A glutamine on one helix of the target, an MmcQ-like protein from Bacteroidota, meets all three heavy-chain binding loops of the starting antibody Fv. Nothing here is measured: the structures are computed, as is the judgement of whether a swap strengthens, weakens or maintains binding.

Target sequence: MEAEEIRNYCLNKKGVTEGFPFDETTLVFKVGGKMFLLMALEKQPLVFSAKNTADYNEELREQYSQISGAYHMNKTHWNSIICEGLKPEFIKKLIDDSYQLVYESLTKKIKLEINK

Starting Fv: VH: EVQLVQSGAEVKKPGSSVKVSCKASGYTFTSYSISWVRQAPGQGLEWMGEINPLLGTTYYAQKFQGRVTITADESTSTAYMELSSLRSEDTAVYYCARGPAYYMGPLDYWGQGTLVTVSS VL: NFMLTQPHSVSESPGKTVTISCTRSSGSSGKLRVQWYQQRPGSAPTTVIYRNDKRPSGVPDRFSGSIDSSSNSASLTISGLKTEDEADYYCQSYVPYDLLMVFGGGTKLTVL

Predicted structure:
């Protein structure tokens, strides 16, 4: 998947905003004000960081050479994913996991506002 | 207590469609996936597909692509599986089962099963 | 063609140990991750092992799971066999990179 495809996939989800809160080259996606994906626009091959559960993140790192502990993020909950060699459907699943995990952490009020 | 309660047994003619329901209770419906698994008489388990009820995303086994549609209704906490162009080979018990929404894990709770018989 | 192959049947006496194999088709990439299900006649399946070697709450510790990477296989081991263990057993995994769930063909365990 290309960076624009990932961007469009994230933005099609409910309650998602994008921005550059850290620098001019790290595109960050948020749901309900919380980050769920960071994409390094200048990196080749394309890399993004996403959340999952601690146990699954460890399993993903063991199973896929493309997946490692996220640089500059809490490695327990964040992985870096090299997109090269991964199928689009698998990349989309990792994005969905991160979105849902972060969405589940939101207050009931914020969830209702996102889904109205 | 987590429960998945399925609709009752059905008898169908070849060429028709069937829609089986799976009503979930005892947990947050959108926090888990629902898979559909069938078992022909005397045969093994065969995964048909799954849905993420929060996101509406579906994944189907290639064998059923084009014949199966899996949907979910959050307001009633109910998932549905519809299989079209029925043949005698589709005679089976159809199960719904709960899986994790955001990691690849086991099917931890199963419905009671729905027998679908396809005969003329 | 991702496939999980199990023996069609196994049998053993009460009190003994049985091992049921689950072999992934050659040419598959990625580490093997396997769940095991027990299905008694007339009932829906239940999980007895997940993530290769973990037991859900309520599953006796005489059920154990293992992986042999060199043979590309998983094993379910049941020690201290009881007549209540007589059931069909299925292994299950996901196709690497495809998100597709696949079941093995099932193994009928007979306790003689």
């Amino acid at each position: 998947m290309e960076a624009e495809e990932i961007r469009n996939y994230c933005l099609n989800k409910k309650g998602v905003t994008e921005g550059f809160p850290f620098d001019e080259t790290t595109l960050v996606f948020k749901v309900g004000g919380k980050m769920f994906l960071l994409m390094a626009l200048e990196k080749q091959p394309l890399v993004f960081s996403a959340k999952n559960t601690a146990d699954y993140n460890e399993e993903l790192r063991e199973q896929y050479s493309q997946i490692s502990g996220a640089y500059h993020m809490n490695k327990t909950h964040w992985n870096s994913i090299i997109c090269e060699g991964l199928k689009p459907e698998f990349i989309k699943k990792l994005i969905d996991d991160s979105y849902q995990l972060v969405y589940e952490s939101l207050t009931k009020k914020i969830k209702l506002e996102i889904n109205k | 207590e987590v429960q998945l309660v399925q609709s009752g047994a059905e008898v169908k003619k070849p060429g028709s469609s069937v829609k089986v329901s799976c009503k979930a209770s005892g947990y947050t419906f959108t926090s888990y996936s629902i898979s559909w698994v069938r078992q022909a008489p005397g045969q093994g388990l065969e995964w048909m597909g799954e849905i993420n009820p929060l996101l509406g995303t579906t994944y189907y086994a290639q064998k059923f692509q084009g014949r199966v549609t899996i949907t979910a209704d959050e307001s009633t906490s109910t998932a549905y599986m519809e299989l079209s162009s029925l043949r005698s080979e589709d005679t089976a018990v159809y199960y719904c089962a709960r899986g994790p929404a955001y990691y690849m894990g086991p099917l931890d709770y199963w419905g009671q099963g729905t027998l679908v018989t396809v005969s003329s | 063609n991702f496939m999980l192959t199990q023996p069609h049947s196994v049998s053993e006496s009460p009190g003994k140990t049985v091992t049921i194999s689950c072999t992934r088709s050659s040419g598959s990439s990625g580490k093997l991750r396997v769940q095991w299900y027990q299905q008694r006649p007339g009932s829906a399946p239940t999980t007895v092992i997940y993530r290769n070697d973990k037991r859900p709450s309520g599953v006796p510790d005489r059920f154990s799971g293992s992986i042999d990477s060199s043979s590309n296989s998983a094993s379910l081991t049941i020690s201290g066999l009881k007549t209540e263990d007589e059931a069909d057993y299925y292994c299950q995994s996901y196709v690497p990179y495809d998100l597709l769930m696949v079941f093995g063909g099932g193994t009928k365990l007979t306790v003689l």

Antibody residues carry the prefix HC or LC for heavy or light chain, and unprefixed residues belong to the target. Numbering is sequential along each chain.

That glutamine, Q100, hydrogen-bonds to HC N52 and the HC T30 backbone, while HC L54 and HC Y102 rest against it. The light chain pairs arginines with the acidic D55, E59 and E62, and its CDR-L3 covers Y64 and part of the stretch from L86 to K93. Each candidate is built on and compared with the reference, the best design so far.

The first candidate combines HC Y59N, HC A101W and LC G30E, and ranks far lower than the starting design. The tryptophan keeps the backbone hydrogen bond to K93 and adds packing against D97, Q100 and L101. HC Y102 loses D97 and Q100, suggesting that the two rings compete for one surface. LC E30 gains contact with Q63 and a hydrogen bond to Y64, but LC K31 leaves E62, and HC N59 gives up the tyrosine's glancing contacts. No single swap can be blamed.

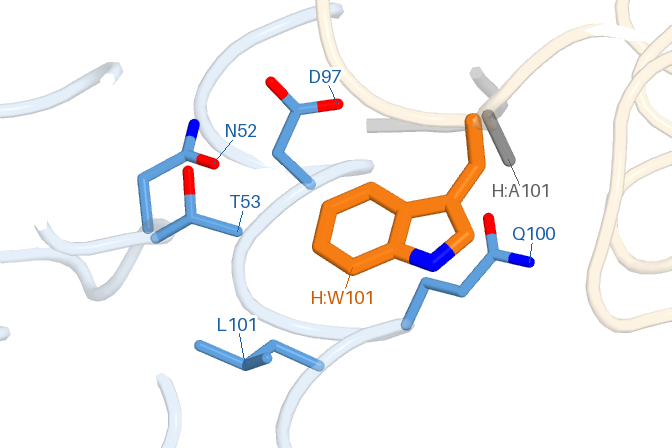
HC A101W near D97, Q100 and L101, with the old side chain gray, the new one orange and target residues blue. Here and below, any dashes link polar atoms that lie close in one sampled model; the text follows the consensus of the predictions, so the two can differ.

With HC S31N, HC Y59D and LC D98Q, the design ranks far lower and has no reliable modelled pose. In the reference, HC S31 hydrogen-bonds to E104, LC D98 forms a salt bridge with K87, and HC Y59 grazes E89, K93 and D96. Removing a charge pair and putting an aspartate near two acids are both plausible costs.

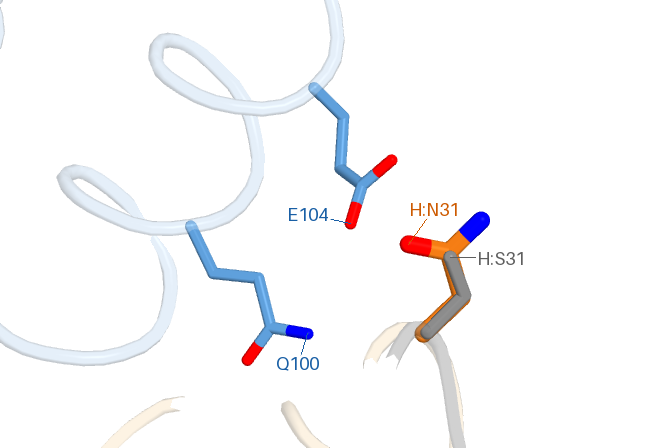
HC S31N, overlaid on the reference pose, beside Q100 and E104.

HC T30H alone ranks far lower. This CDR-H1 position keeps its backbone bond to Q100, and the imidazole adds packing against Y103. Elsewhere, HC M104 loses Y56 and LC K31 loses E62, so accommodating the ring may disturb how the rest of the Fv sits.

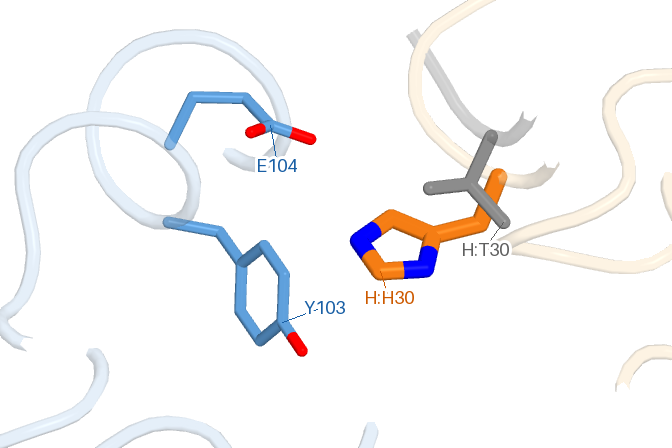
HC T30H beside Y103 and E104.

The single CDR-H2 swap HC L55N also ranks far lower. The leucine lies against D96 and Y99, whereas the asparagine variant cannot be placed on the target with confidence. The side chains are similar in size, which suggests that nonpolar character matters here.

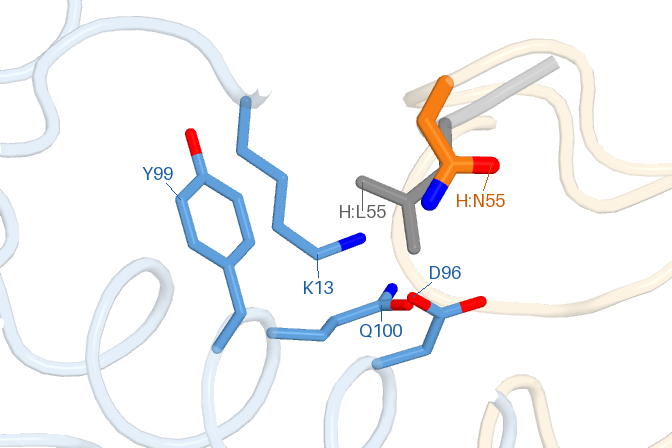
HC L55N, overlaid on the reference pose, near K13, D96 and Y99.

Together, HC Y59N, LC G30R and LC D98E rank lower. Where glycine only brushes Q63, the arginine bonds to its backbone and lies along Q63 and Y64. The glutamate preserves the K87 salt bridge, and HC N59 again makes no lasting contact. However, LC K31 loses both E62 and its bond to Q63, and HC Y102 loses Q100. The new CDR-L1 contacts may therefore come at a neighbour's expense.

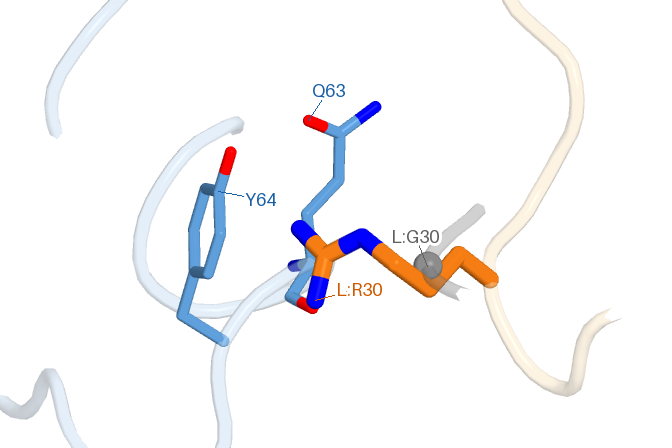
LC G30R beside Q63 and Y64.

LC Y97D, in CDR-L3, ranks higher and becomes the reference. The tyrosine rests on Y64 and L86. The aspartate stays against Y64, adds a hydrogen bond to it and trades L86 for K87. A compact hydrogen-bond acceptor seems to suit this site, and the nearby lysine may favor its charge, although no salt bridge appears.

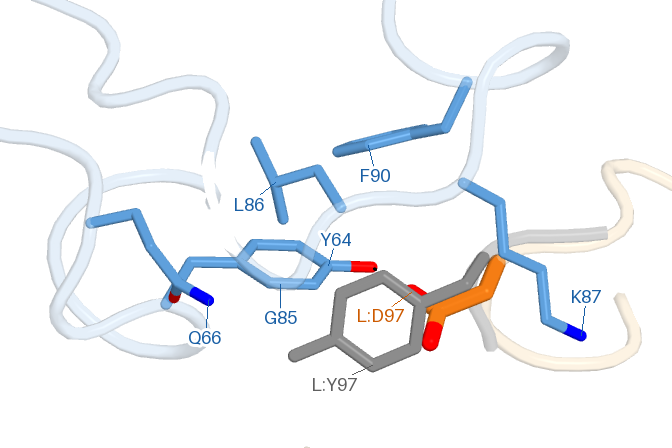
LC Y97D among Y64, L86, K87 and F90.

Adding HC L55S, HC T57R and LC D53N gives a candidate that ranks far lower, with no dependable pose. In the reference, HC T57 only skims Y9 and D96, and LC D53 has no stable target contact. Loss of the leucine's packing is the likeliest cause, given the HC L55N result, though it is not isolated here.

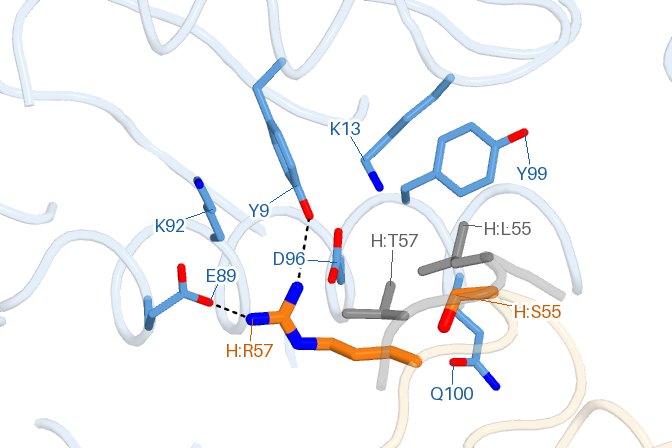
HC T57R and HC L55S with Y9, K13, D96 and Y99.

A candidate carrying HC L55Y, LC R51Y and LC D97L ranks far lower. The swaps put a bulkier ring where leucine meets D96 and Y99, remove the CDR-L2 arginine that pairs with D55, and replace the aspartate bonded to Y64 with a hydrocarbon. No convincing complex emerges, so their effects cannot be separated.

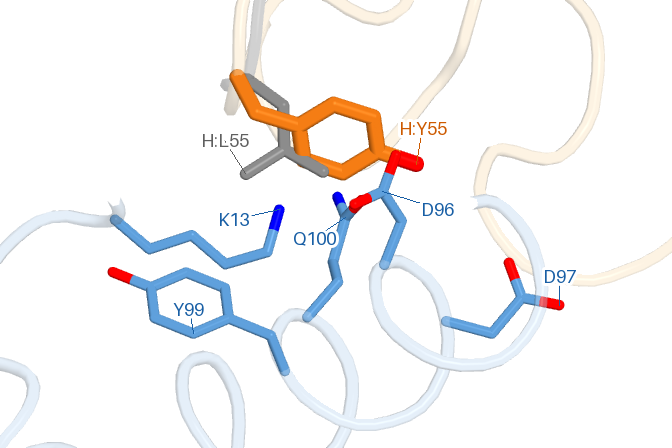
HC L55Y, overlaid on the reference pose, near D96, Y99 and Q100.

The combination of HC M104F, LC G30T and LC D97H ranks higher, and all three swaps carry forward. The histidine retains contact with Y64 and K87 and extends to L86 and F90. Its backbone bonds to Y64, and its side chain to the K87 backbone. LC P96 gains F90 as LC L99 loses it. HC F104 touches Y56 less than the methionine does, and LC T30 only brushes Q63 and Y64. The contacts point toward the histidine, but the gain belongs to the set.

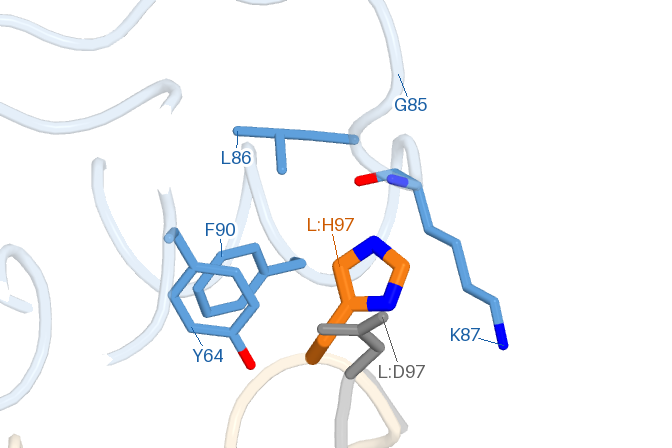
LC D97H among Y64, L86, K87 and F90.

On this reference, LC L99W ranks far lower. The leucine sits against E89 and K93, whereas the tryptophan meets L86 and P88 in a different pose of the Fv. The indole is probably too large for the original arrangement.

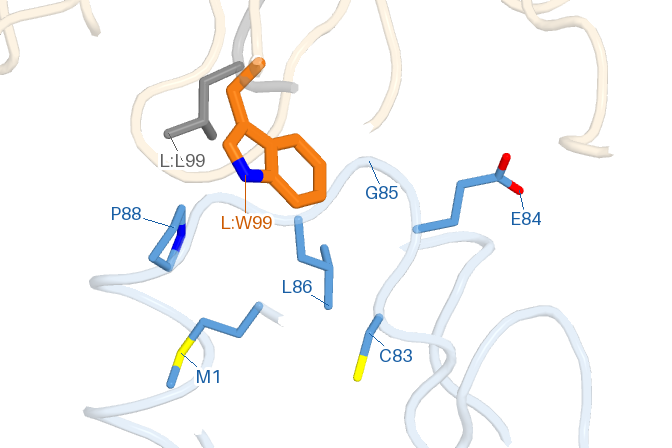
LC L99W near L86 and P88, with the old binder overlaid on the new pose.

Swapping in HC N52S, LC T30N and LC D98Q leaves the design ranking far lower, its placement uncertain. Serine may be too short to reproduce the asparagine's bond to Q100, and glutamine lacks the charge for the K87 salt bridge. LC T30 has only faint contacts to lose, although any of the three could contribute.

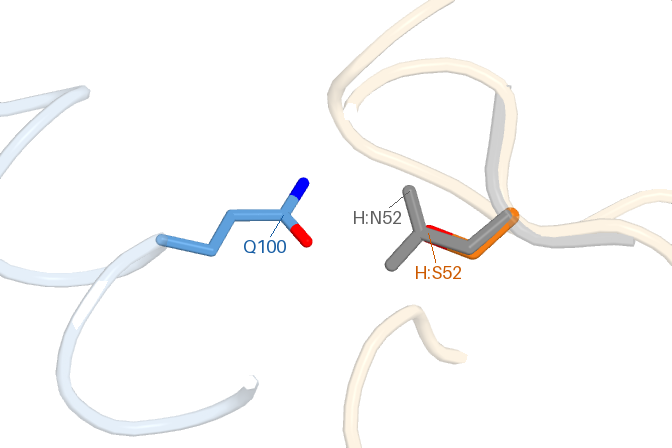
HC N52S, overlaid on the reference pose, beside Q100.

HC L55D, LC R51Y and LC D98T likewise rank far lower as a set, and yield no trustworthy pose. They remove the partners of both D55 and K87, and bring a carboxylate to the position where leucine meets the acidic D96. Lost salt bridges, lost packing and charge repulsion may all play a part.

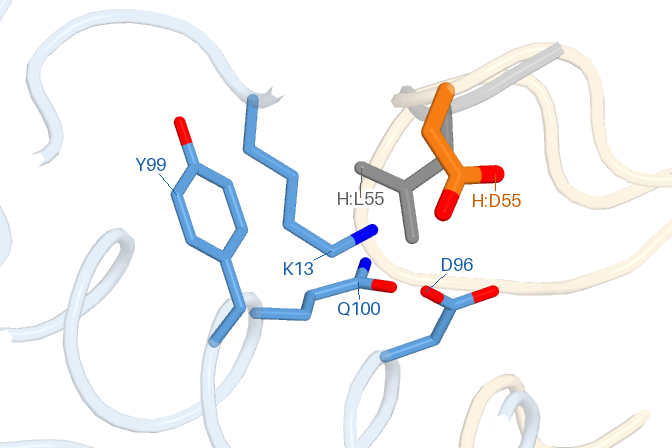
HC L55D, overlaid on the reference pose, near K13, D96 and Y99.

By itself, LC H97Q ranks higher, making it the new reference. Glutamine reproduces the histidine's packing against Y64, L86, K87 and F90, along with both hydrogen bonds, so the local contacts do not explain the gain. Further away, LC Y94 gains a bond to E59, LC T30 settles against Q63, and the backbone bond to K93 passes from HC A101 to HC Y102. The flexible amide may permit a better overall fit.

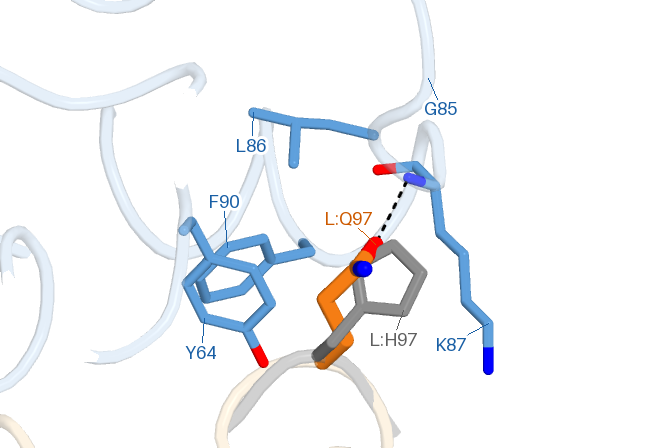
LC H97Q among Y64, L86, K87 and F90.

The HC L54S candidate ranks lower. Leucine covers Q100 and Y103, while serine keeps Q100, drops Y103 and hydrogen-bonds to E104. Both HC S31 and HC Y102 lose their own bonds to E104, so the new bond appears to be a poor exchange for these and the aromatic contact.

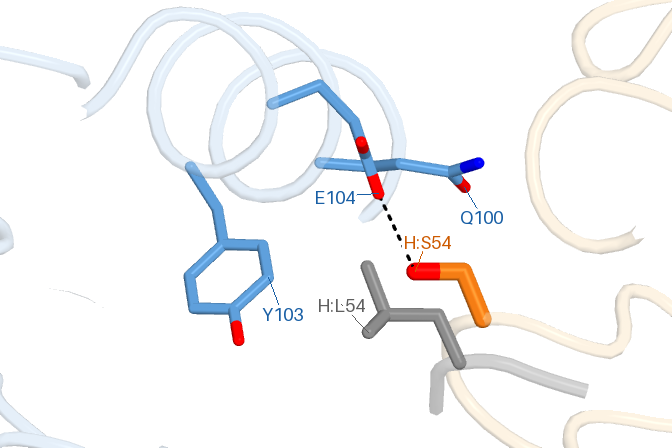
HC L54S beside Q100, Y103 and E104.

With HC Y102V in CDR-H3, the design ranks about level, and the reference keeps its tyrosine. Valine still covers D97, Q100 and L101, but loses T53 and the bonds to K93 and E104. In possible compensation, HC A101 regains its backbone bond to K93 and meets Q100, and the HC Y103 backbone bonds to D97. The aromatic ring seems dispensable.

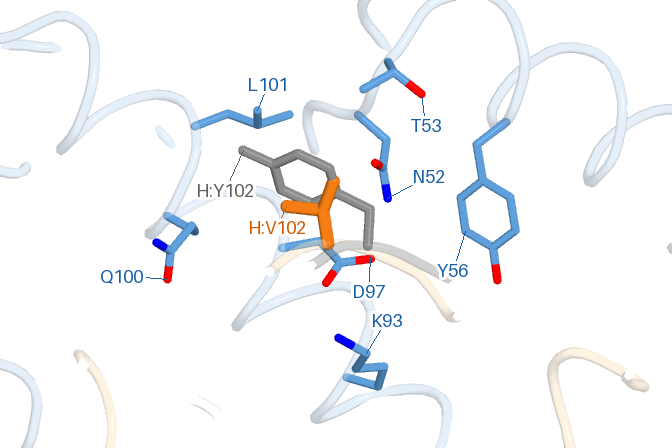
HC Y102V near T53, D97, Q100 and L101.

The best design overall is the LC H97Q candidate, which differs from the start by HC M104F, LC G30T and LC Y97Q. It ranks far higher than the starting Fv, and its interface is predicted with confidence.

Final Fv: VH: EVQLVQSGAEVKKPGSSVKVSCKASGYTFTSYSISWVRQAPGQGLEWMGEINPLLGTTYYAQKFQGRVTITADESTSTAYMELSSLRSEDTAVYYCARGPAYYFGPLDYWGQGTLVTVSS VL: NFMLTQPHSVSESPGKTVTISCTRSSGSSTKLRVQWYQQRPGSAPTTVIYRNDKRPSGVPDRFSGSIDSSSNSASLTISGLKTEDEADYYCQSYVPQDLLMVFGGGTKLTVL

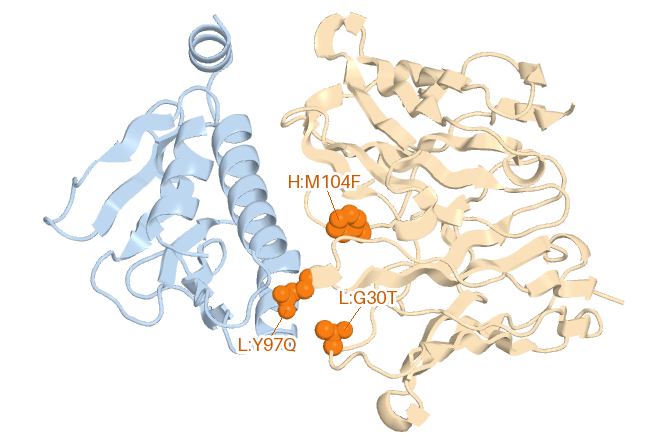
The final complex, with the target pale blue, the binder pale orange and side chains that differ from the start as orange spheres.

The predictions favor a heavy chain that combines hydrogen bonds to Q100 and E104, from HC N52 and HC S31, with nonpolar packing along the same helix. Leucine is preferred at HC 54 and especially HC 55, while either tyrosine or valine serves at HC 102. At LC 97 they favor a polar side chain, best of those tried glutamine, that fits among Y64, L86 and F90 and bonds to the K87 backbone. The best design also keeps the salt bridges from LC R33 to E62, LC R51 to D55 and LC D98 to K87, although no single swap tests them. The predictions argue against small polar replacements for the two CDR-H2 leucines, and against bulky additions such as histidine at HC 30 or tryptophan at LC 99, which gain contacts while existing ones are lost.